# Designing a minibinder against 8-oxo-dGTP diphosphatase

Target, 8-oxo-dGTP diphosphatase from Pseudomonadota: MISEASPVWIHVVAAVIYNSRQQILLAQRPLHKHQGGKWEFPGGKVEPHELATTALKRELWEELGIEADLATMRPLIEIKHSYPDKNICLDVWTVYQFQHEPIGRERQVIAWFELAELANLDFPAANQPILQKLFAQMS

Starting binder, 79 residues: MTIQEEAEEMAKMTKEERKEKVKKLAEEGIDRAFYILANYLIIKEGVKGSMKKLLKATEMFQKDPSLKTAEKILKLIDQ

Structure prediction before any mutation:
Amino acid sequence: MISEASPVWIHVVAAVIYNSRQQILLAQRPLHKHQGGKWEFPGGKVEPHELATTALKRELWEELGIEADLATMRPLIEIKHSYPDKNICLDVWTVYQFQHEPIGRERQVIAWFELAELANLDFPAANQPILQKLFAQMS
Amino acid sequence: MTIQEEAEEMAKMTKEERKEKVKKLAEEGIDRAFYILANYLIIKEGVKGSMKKLLKATEMFQKDPSLKTAEKILKLIDQ
Repeated sequence: MISEASPVWIHVVAAVIYNSRQQILLAQRPLHKHQGGKWEFPGGKVEPHELATTALKRELWEELGIEADLATMRPLIEIKHSYPDKNICLDVWTVYQFQHEPIGRERQVIAWFELAELANLDFPAANQPILQKLFAQMS
Repeated sequence: MTIQEEAEEMAKMTKEERKEKVKKLAEEGIDRAFYILANYLIIKEGVKGSMKKLLKATEMFQKDPSLKTAEKILKLIDQ
């Protein structure tokens, strides 16, 4: 028997959430987790048979207590990474409208940042292409 | 008022006014009080300058989400 098991694809969604001041919402990773204290774009895994936008709406509710408006979600960038045991597709969307005030439901710090300020934050390395995409759109 | 607006207002207060504000915010909701303090710290010290204190404040709050901790965090910020 030849092992034909290719690494599985894990589909992850993330959101660049804007407010009316054009600031971006970021969450600080829990201090006890891997890369704790670094900043991240909210999101999570897409479940089997779930649309990316549905998954993102669900994850934003679970993490931030907000109801994102599906009609304002727009694709931003898709990032693929291959690892020895898995492949990750990071599917990043912009979100412009939502209901309720965001709050870190796991007691994580959340804050709004100007786009230019993101250059001063620590992000996991895998998120750098998101920053590059956002900064490229400034010009 | 949003968390960000509350933090902006806090930055305009005197130290004594902030002490009273933190007590009121904590009575209304300790998690929200902490988020306001975190954002106030970022406003006061800037993004680059605030990160070390923010990590310390977050650690303090996660261990003990209480008015006493919120008051200690405010003291740390306002030193």

The site centers on the target's loop from E101 to V109 and the strand that follows, I110 to F113. Binder helix 3 lies along this stretch, helix 1 reaches target R21, Q23 and E101, and helix 4 extends toward target W39, N120 and L121. All structures and outcomes here are computed, and none is an experimental measurement. Each trial makes a swap in the working design, the best one so far, and is compared with it.

## Helices 1 and 4

Trial 1 is E8->M in helix 1, where the glutamate forms a salt bridge with target R21. With this swap in place, predicted binding falls. Methionine keeps no steady contact with the target, and the likely cost is the lost charge pair. E8 stays.

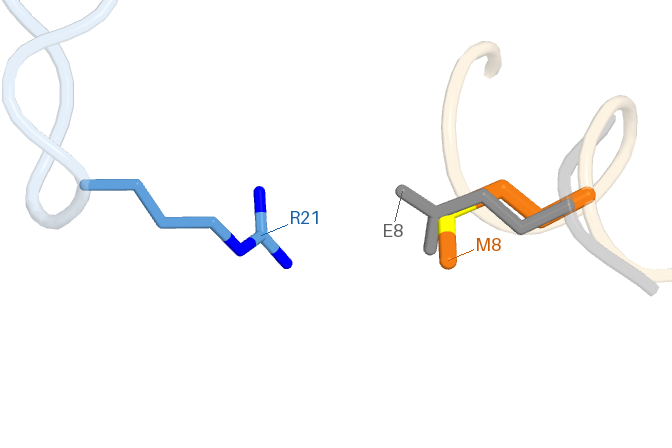
E8->M beside target R21, with the old side chain in gray, the new one in orange and target residues in blue. Throughout, dashed lines are the polar contacts of just the one model drawn; the text counts only contacts that most of the models share.

Trial 2 is M51->N in helix 4, where the methionine rests against target W39 and L121. With asparagine installed, the design is predicted to be an inferior binder. N51 only grazes target Q28 and G37, although binder F61 and Q62 pick up contacts with target R107. The swap appears to give up hydrophobic packing without a hydrogen bond at this position in return, and it is dropped.

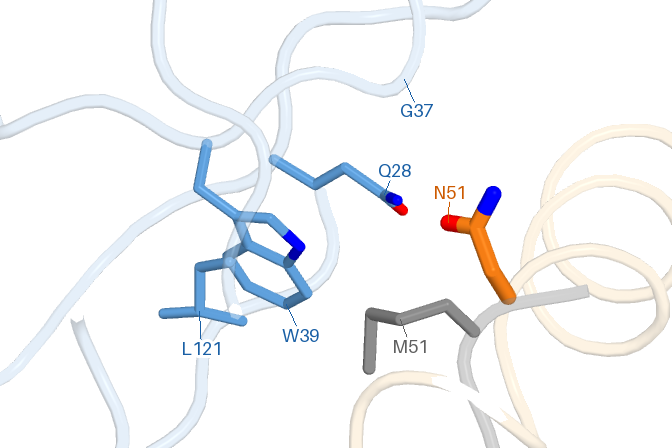
M51->N with target Q28, G37, W39 and L121.

Trial 3 is E5->M in helix 1, at a glutamate that just brushes target R21. Under this swap, modelled affinity goes down. M5 finds no lasting partner. A negative charge near the arginine may help even without close contact, so E5 is kept.

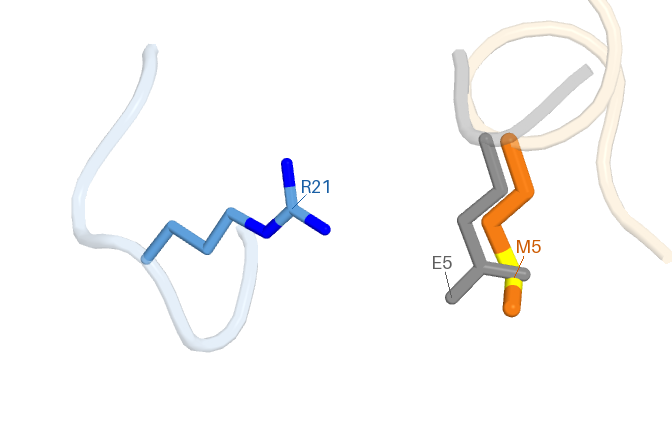
E5->M near target R21.

## The central loop and strand

Trial 4 is Y35->I in helix 3. The tyrosine lies against target I103 and G104 and hydrogen bonds to the G104 backbone. The predicted interface is far better than that of the working design. I35 sits against target V109 and I110 instead, and binder Q62 gains a hydrogen bond to the target's R107 backbone, while binder M51 loses its packing on target W39 and L121. A smaller side chain may let the helix settle better along the strand. The swap enters the working design.

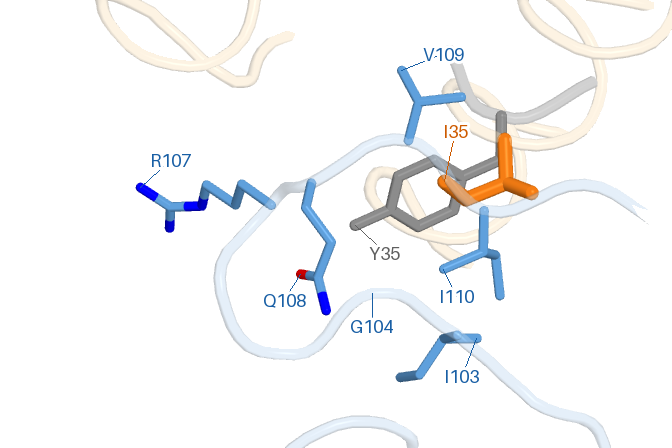
Y35->I with target I103, G104 and R107 through I110.

## The patch around target N120

Trial 5 is V47->P in helix 4, where the valine nestles against target F113 and L121. If this swap is made, the design is expected to bind about equally well. Proline touches the same residues, and binder I42 gains contact with target W39. Either compact nonpolar side chain seems to serve here, and V47 remains.

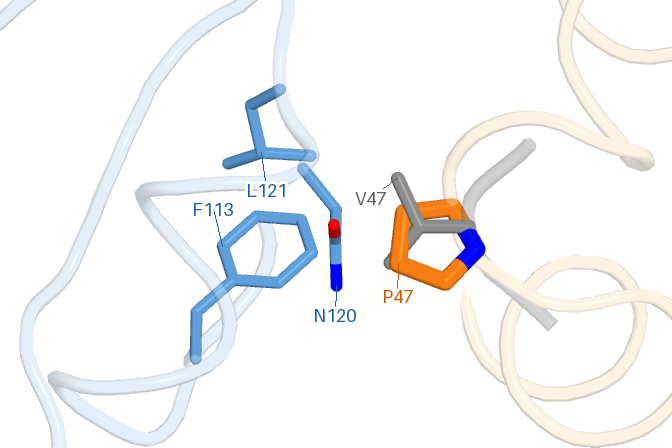
V47->P with target F113, N120 and L121.

Trial 6 is K48->A, next door, where the lysine leans on target N120. With alanine in place, predicted binding stays about level. A48 hardly reaches N120, and binder M51 regains contact with target W39. The lysine's contact may be worth little, or the regained packing may offset its loss. The working design is unchanged.

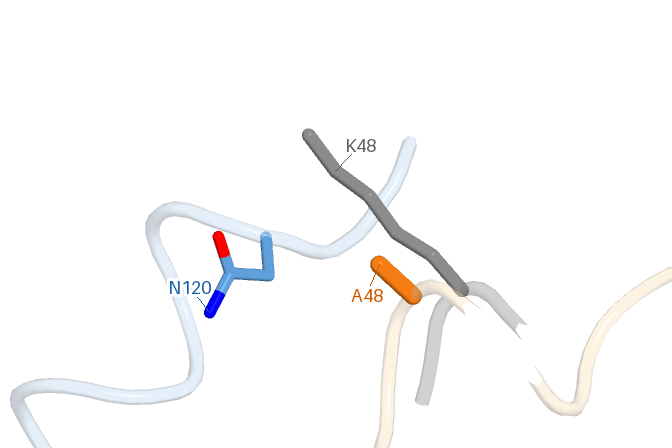
K48->A beside target N120.

## Around the target's charged loop residues

Trial 7 is T2->H, in the loop at the binder's N terminus, where the threonine makes only glancing contact with target E101. With histidine installed, the model predicts an inferior binder. H2 touches E101 just as lightly, so the contacts do not explain the result. T2 stays.

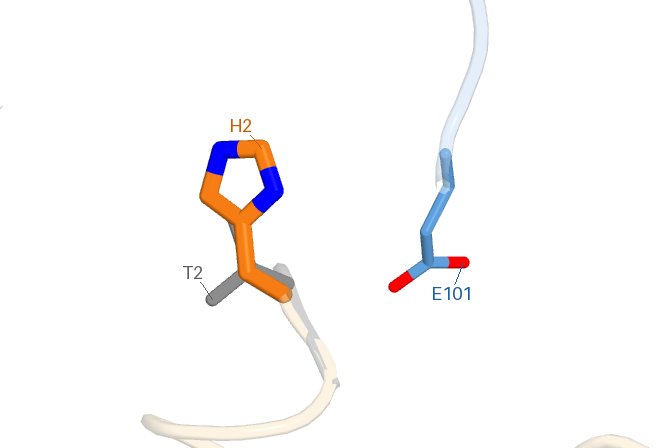
T2->H near target E101.

Trial 8 is D31->S in helix 3, where the aspartate forms a salt bridge with target R107. Under this swap, computed affinity goes down sharply. Serine holds no steady contact, and renewed packing of binder M51 on target W39 does not compensate. The charge pair probably anchors helix 3 to the loop, which a short, neutral side chain cannot do. D31 is retained.

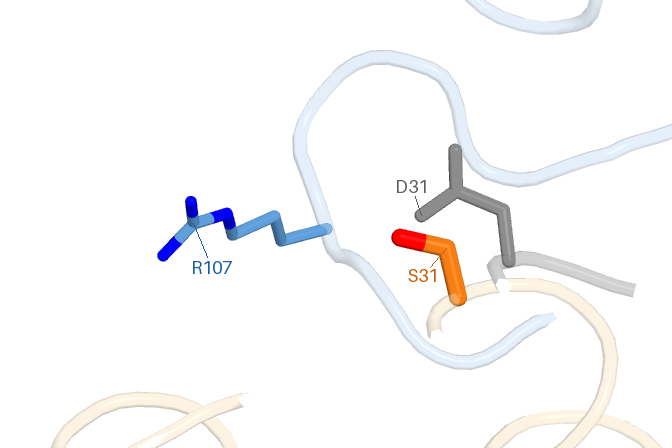
D31->S beside target R107.

Trial 9 is E5->P, again at the glutamate that lightly touches target R21. The predicted interface is worse than that of the working design. Proline still brushes R21, and binder I42 gains contact with target W39. Like methionine, proline removes the negative charge, a plausible shared cause, and it may also strain helix 1. The swap is discarded.

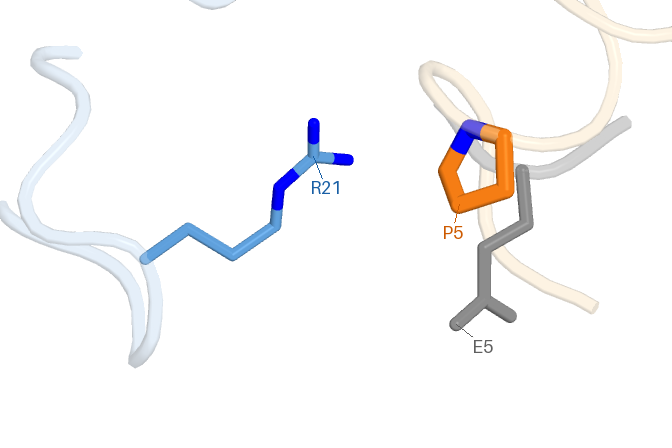
E5->P near target R21.

## The faces of helices 3 and 4

Trial 10 is I42->V in helix 3, where the isoleucine presses against target F113. If this swap is made, the design is expected to bind far worse. Valine, one carbon smaller, has no stable contact with the target. The extra reach seems necessary to meet the aromatic ring, and I42 stays.

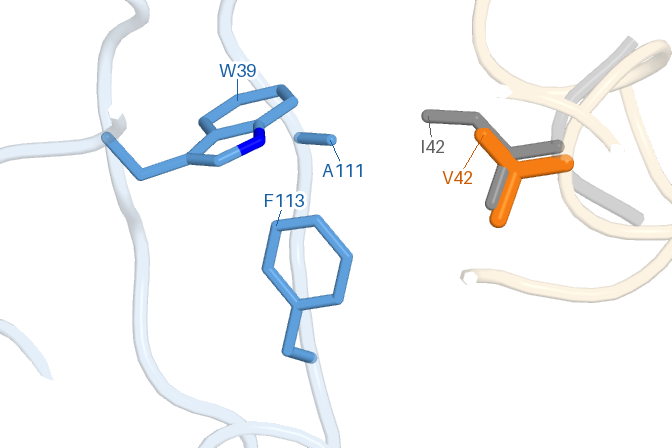
I42->V with target W39, A111 and F113.

Trial 11 repeats M51->N, now alongside I35. In this background the methionine only skims target Q28, G37 and W39. With asparagine in place, predicted binding rises. N51 hydrogen bonds to target Q28. In trial 2 the same swap cost real packing and made no such bond, whereas here there is little packing left to lose. The change at position 35 has apparently altered what position 51 can reach. N51 joins the working design.

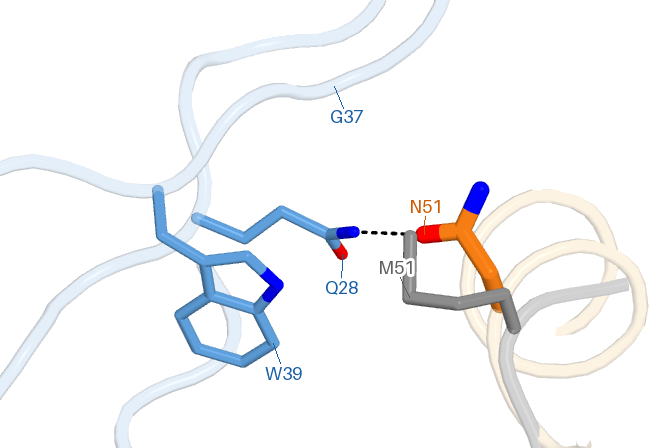
M51->N with target Q28, G37 and W39.

Trial 12 is E59->V in helix 4, at a glutamate in marginal contact with target L31. With valine installed, the design is predicted to be a far inferior binder. The complex has no reliable modelled arrangement, so new contacts cannot be read. So light a contact does not explain the drop, though valine's poor fit to helices could contribute. E59 is kept.

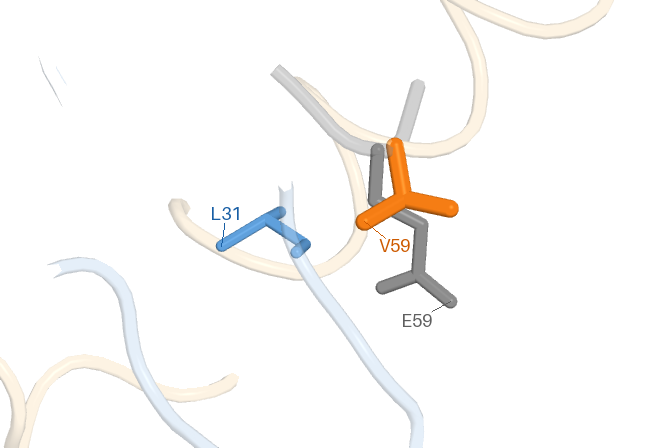
E59->V near target L31, with the variant overlaid on the earlier design's pose.

## The target strand from I110 to W112

Trial 13 is N39->Q in helix 3. The asparagine hydrogen bonds to the backbone of target I110 and lies against target A111. Under this swap, predicted affinity goes down. Q39 bonds to the target's W112 backbone instead. Binder R32, V47 and T58 gain contacts, while binder A38 loses its contact with target V109. The longer side chain seems to overshoot I110, and N39 remains.

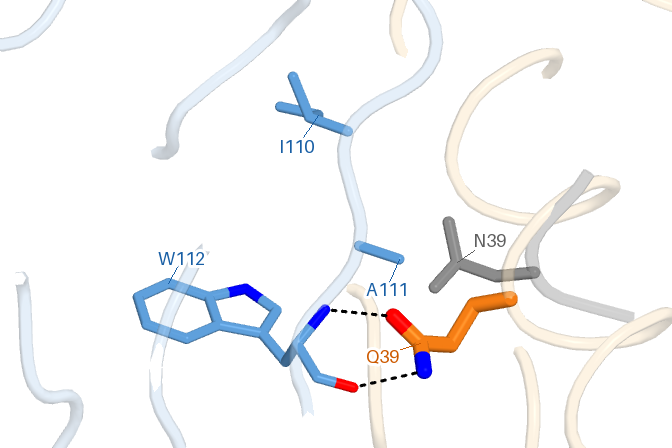
N39->Q with target I110, A111 and W112.

Trial 14 is Q4->T in helix 1, where the glutamine hydrogen bonds to target Q23 and rests on target W112. The predicted interface is far worse than that of the working design. T4 only grazes target R21 and W112. Threonine is probably too short to supply either the bond or the packing, so Q4 stays.

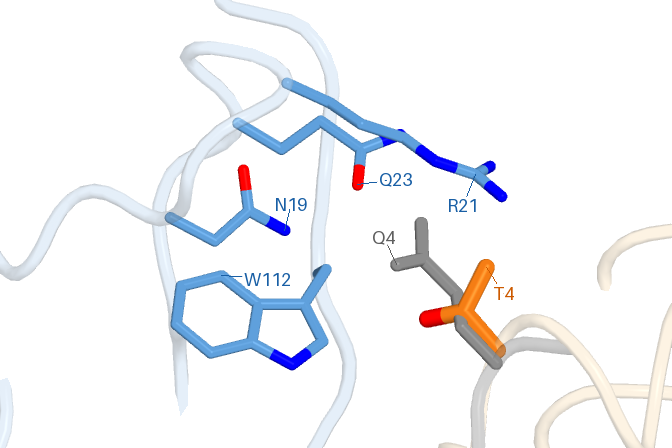
Q4->T with target N19, R21, Q23 and W112.

Trial 15 is I35->Q, where the isoleucine sits against target V109 and I110. If this swap is made, the design is expected to bind better. Q35 hydrogen bonds to the backbone of target Q108 and I110, and binder E5 now forms a salt bridge with target R21. Glutamine is slimmer than the original tyrosine and, unlike isoleucine, can both donate and accept hydrogen bonds, which likely suits this exposed backbone. Q35 is carried forward.

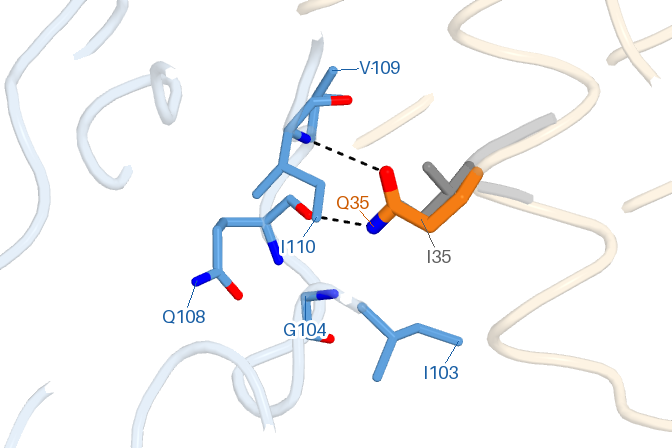
I35->Q with target I103, G104, Q108, V109 and I110.

Trial 16 repeats N39->Q, now alongside Q35. The asparagine still bonds to the target's I110 backbone and contacts target A111. With glutamine in place, predicted binding falls. Q39 makes only faint contact with target A111 and W112, and binder Q4 and E5 lose their polar links to target R21. Glutamine misses the I110 bond in both backgrounds, suggesting that asparagine's length is what fits. N39 stays.

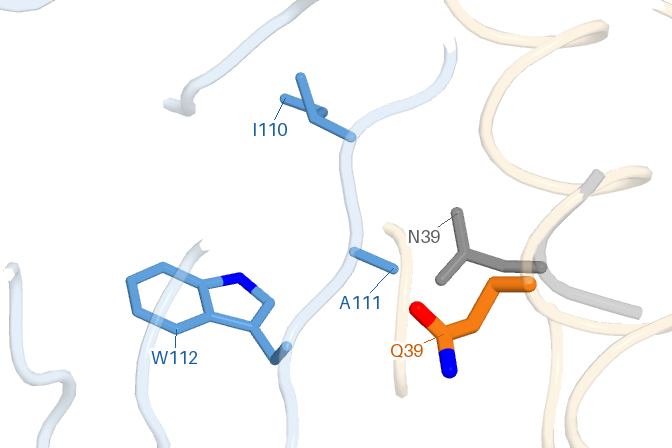
N39->Q with target I110, A111 and W112.

## What the target favors

The best design comes from trial 15 and differs from the start by Y35->Q + M51->N. It is predicted to bind far better than the starting binder, with a confidently modelled interface.

Final binder: MTIQEEAEEMAKMTKEERKEKVKKLAEEGIDRAFQILANYLIIKEGVKGSNKKLLKATEMFQKDPSLKTAEKILKLIDQ

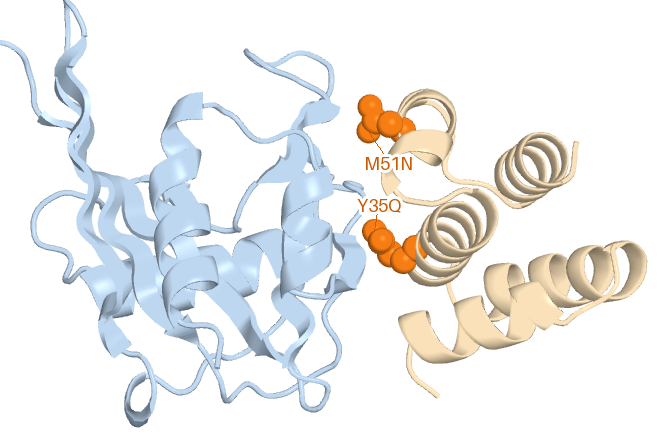
The whole final complex, with the target in pale blue, the binder in pale orange and side chains that differ from the start as orange spheres.

The predictions favor amide side chains of matching length: binder Q35 and N39 along the target's Q108 and I110 backbone, and binder Q4 at target Q23 and W112. Asparagine at binder position 51 is favored in a background where it reaches target Q28 and methionine no longer packs well.

They also favor acidic residues facing the target's arginines, with binder D31 at R107 and binder E5 and E8 at R21. Nonpolar contact with target F113 calls for the reach of isoleucine at binder position 42, while position 47 accepts valine or proline and position 48 tolerates alanine. Binder F34, A38 and L54 cover target V109, though no trial tests them.

The predictions argue against neutralizing those acids, shortening Q4 or I42, lengthening N39, or returning to tyrosine at position 35. They also disfavor T2->H and E59->V, even though both positions have little contact with the target.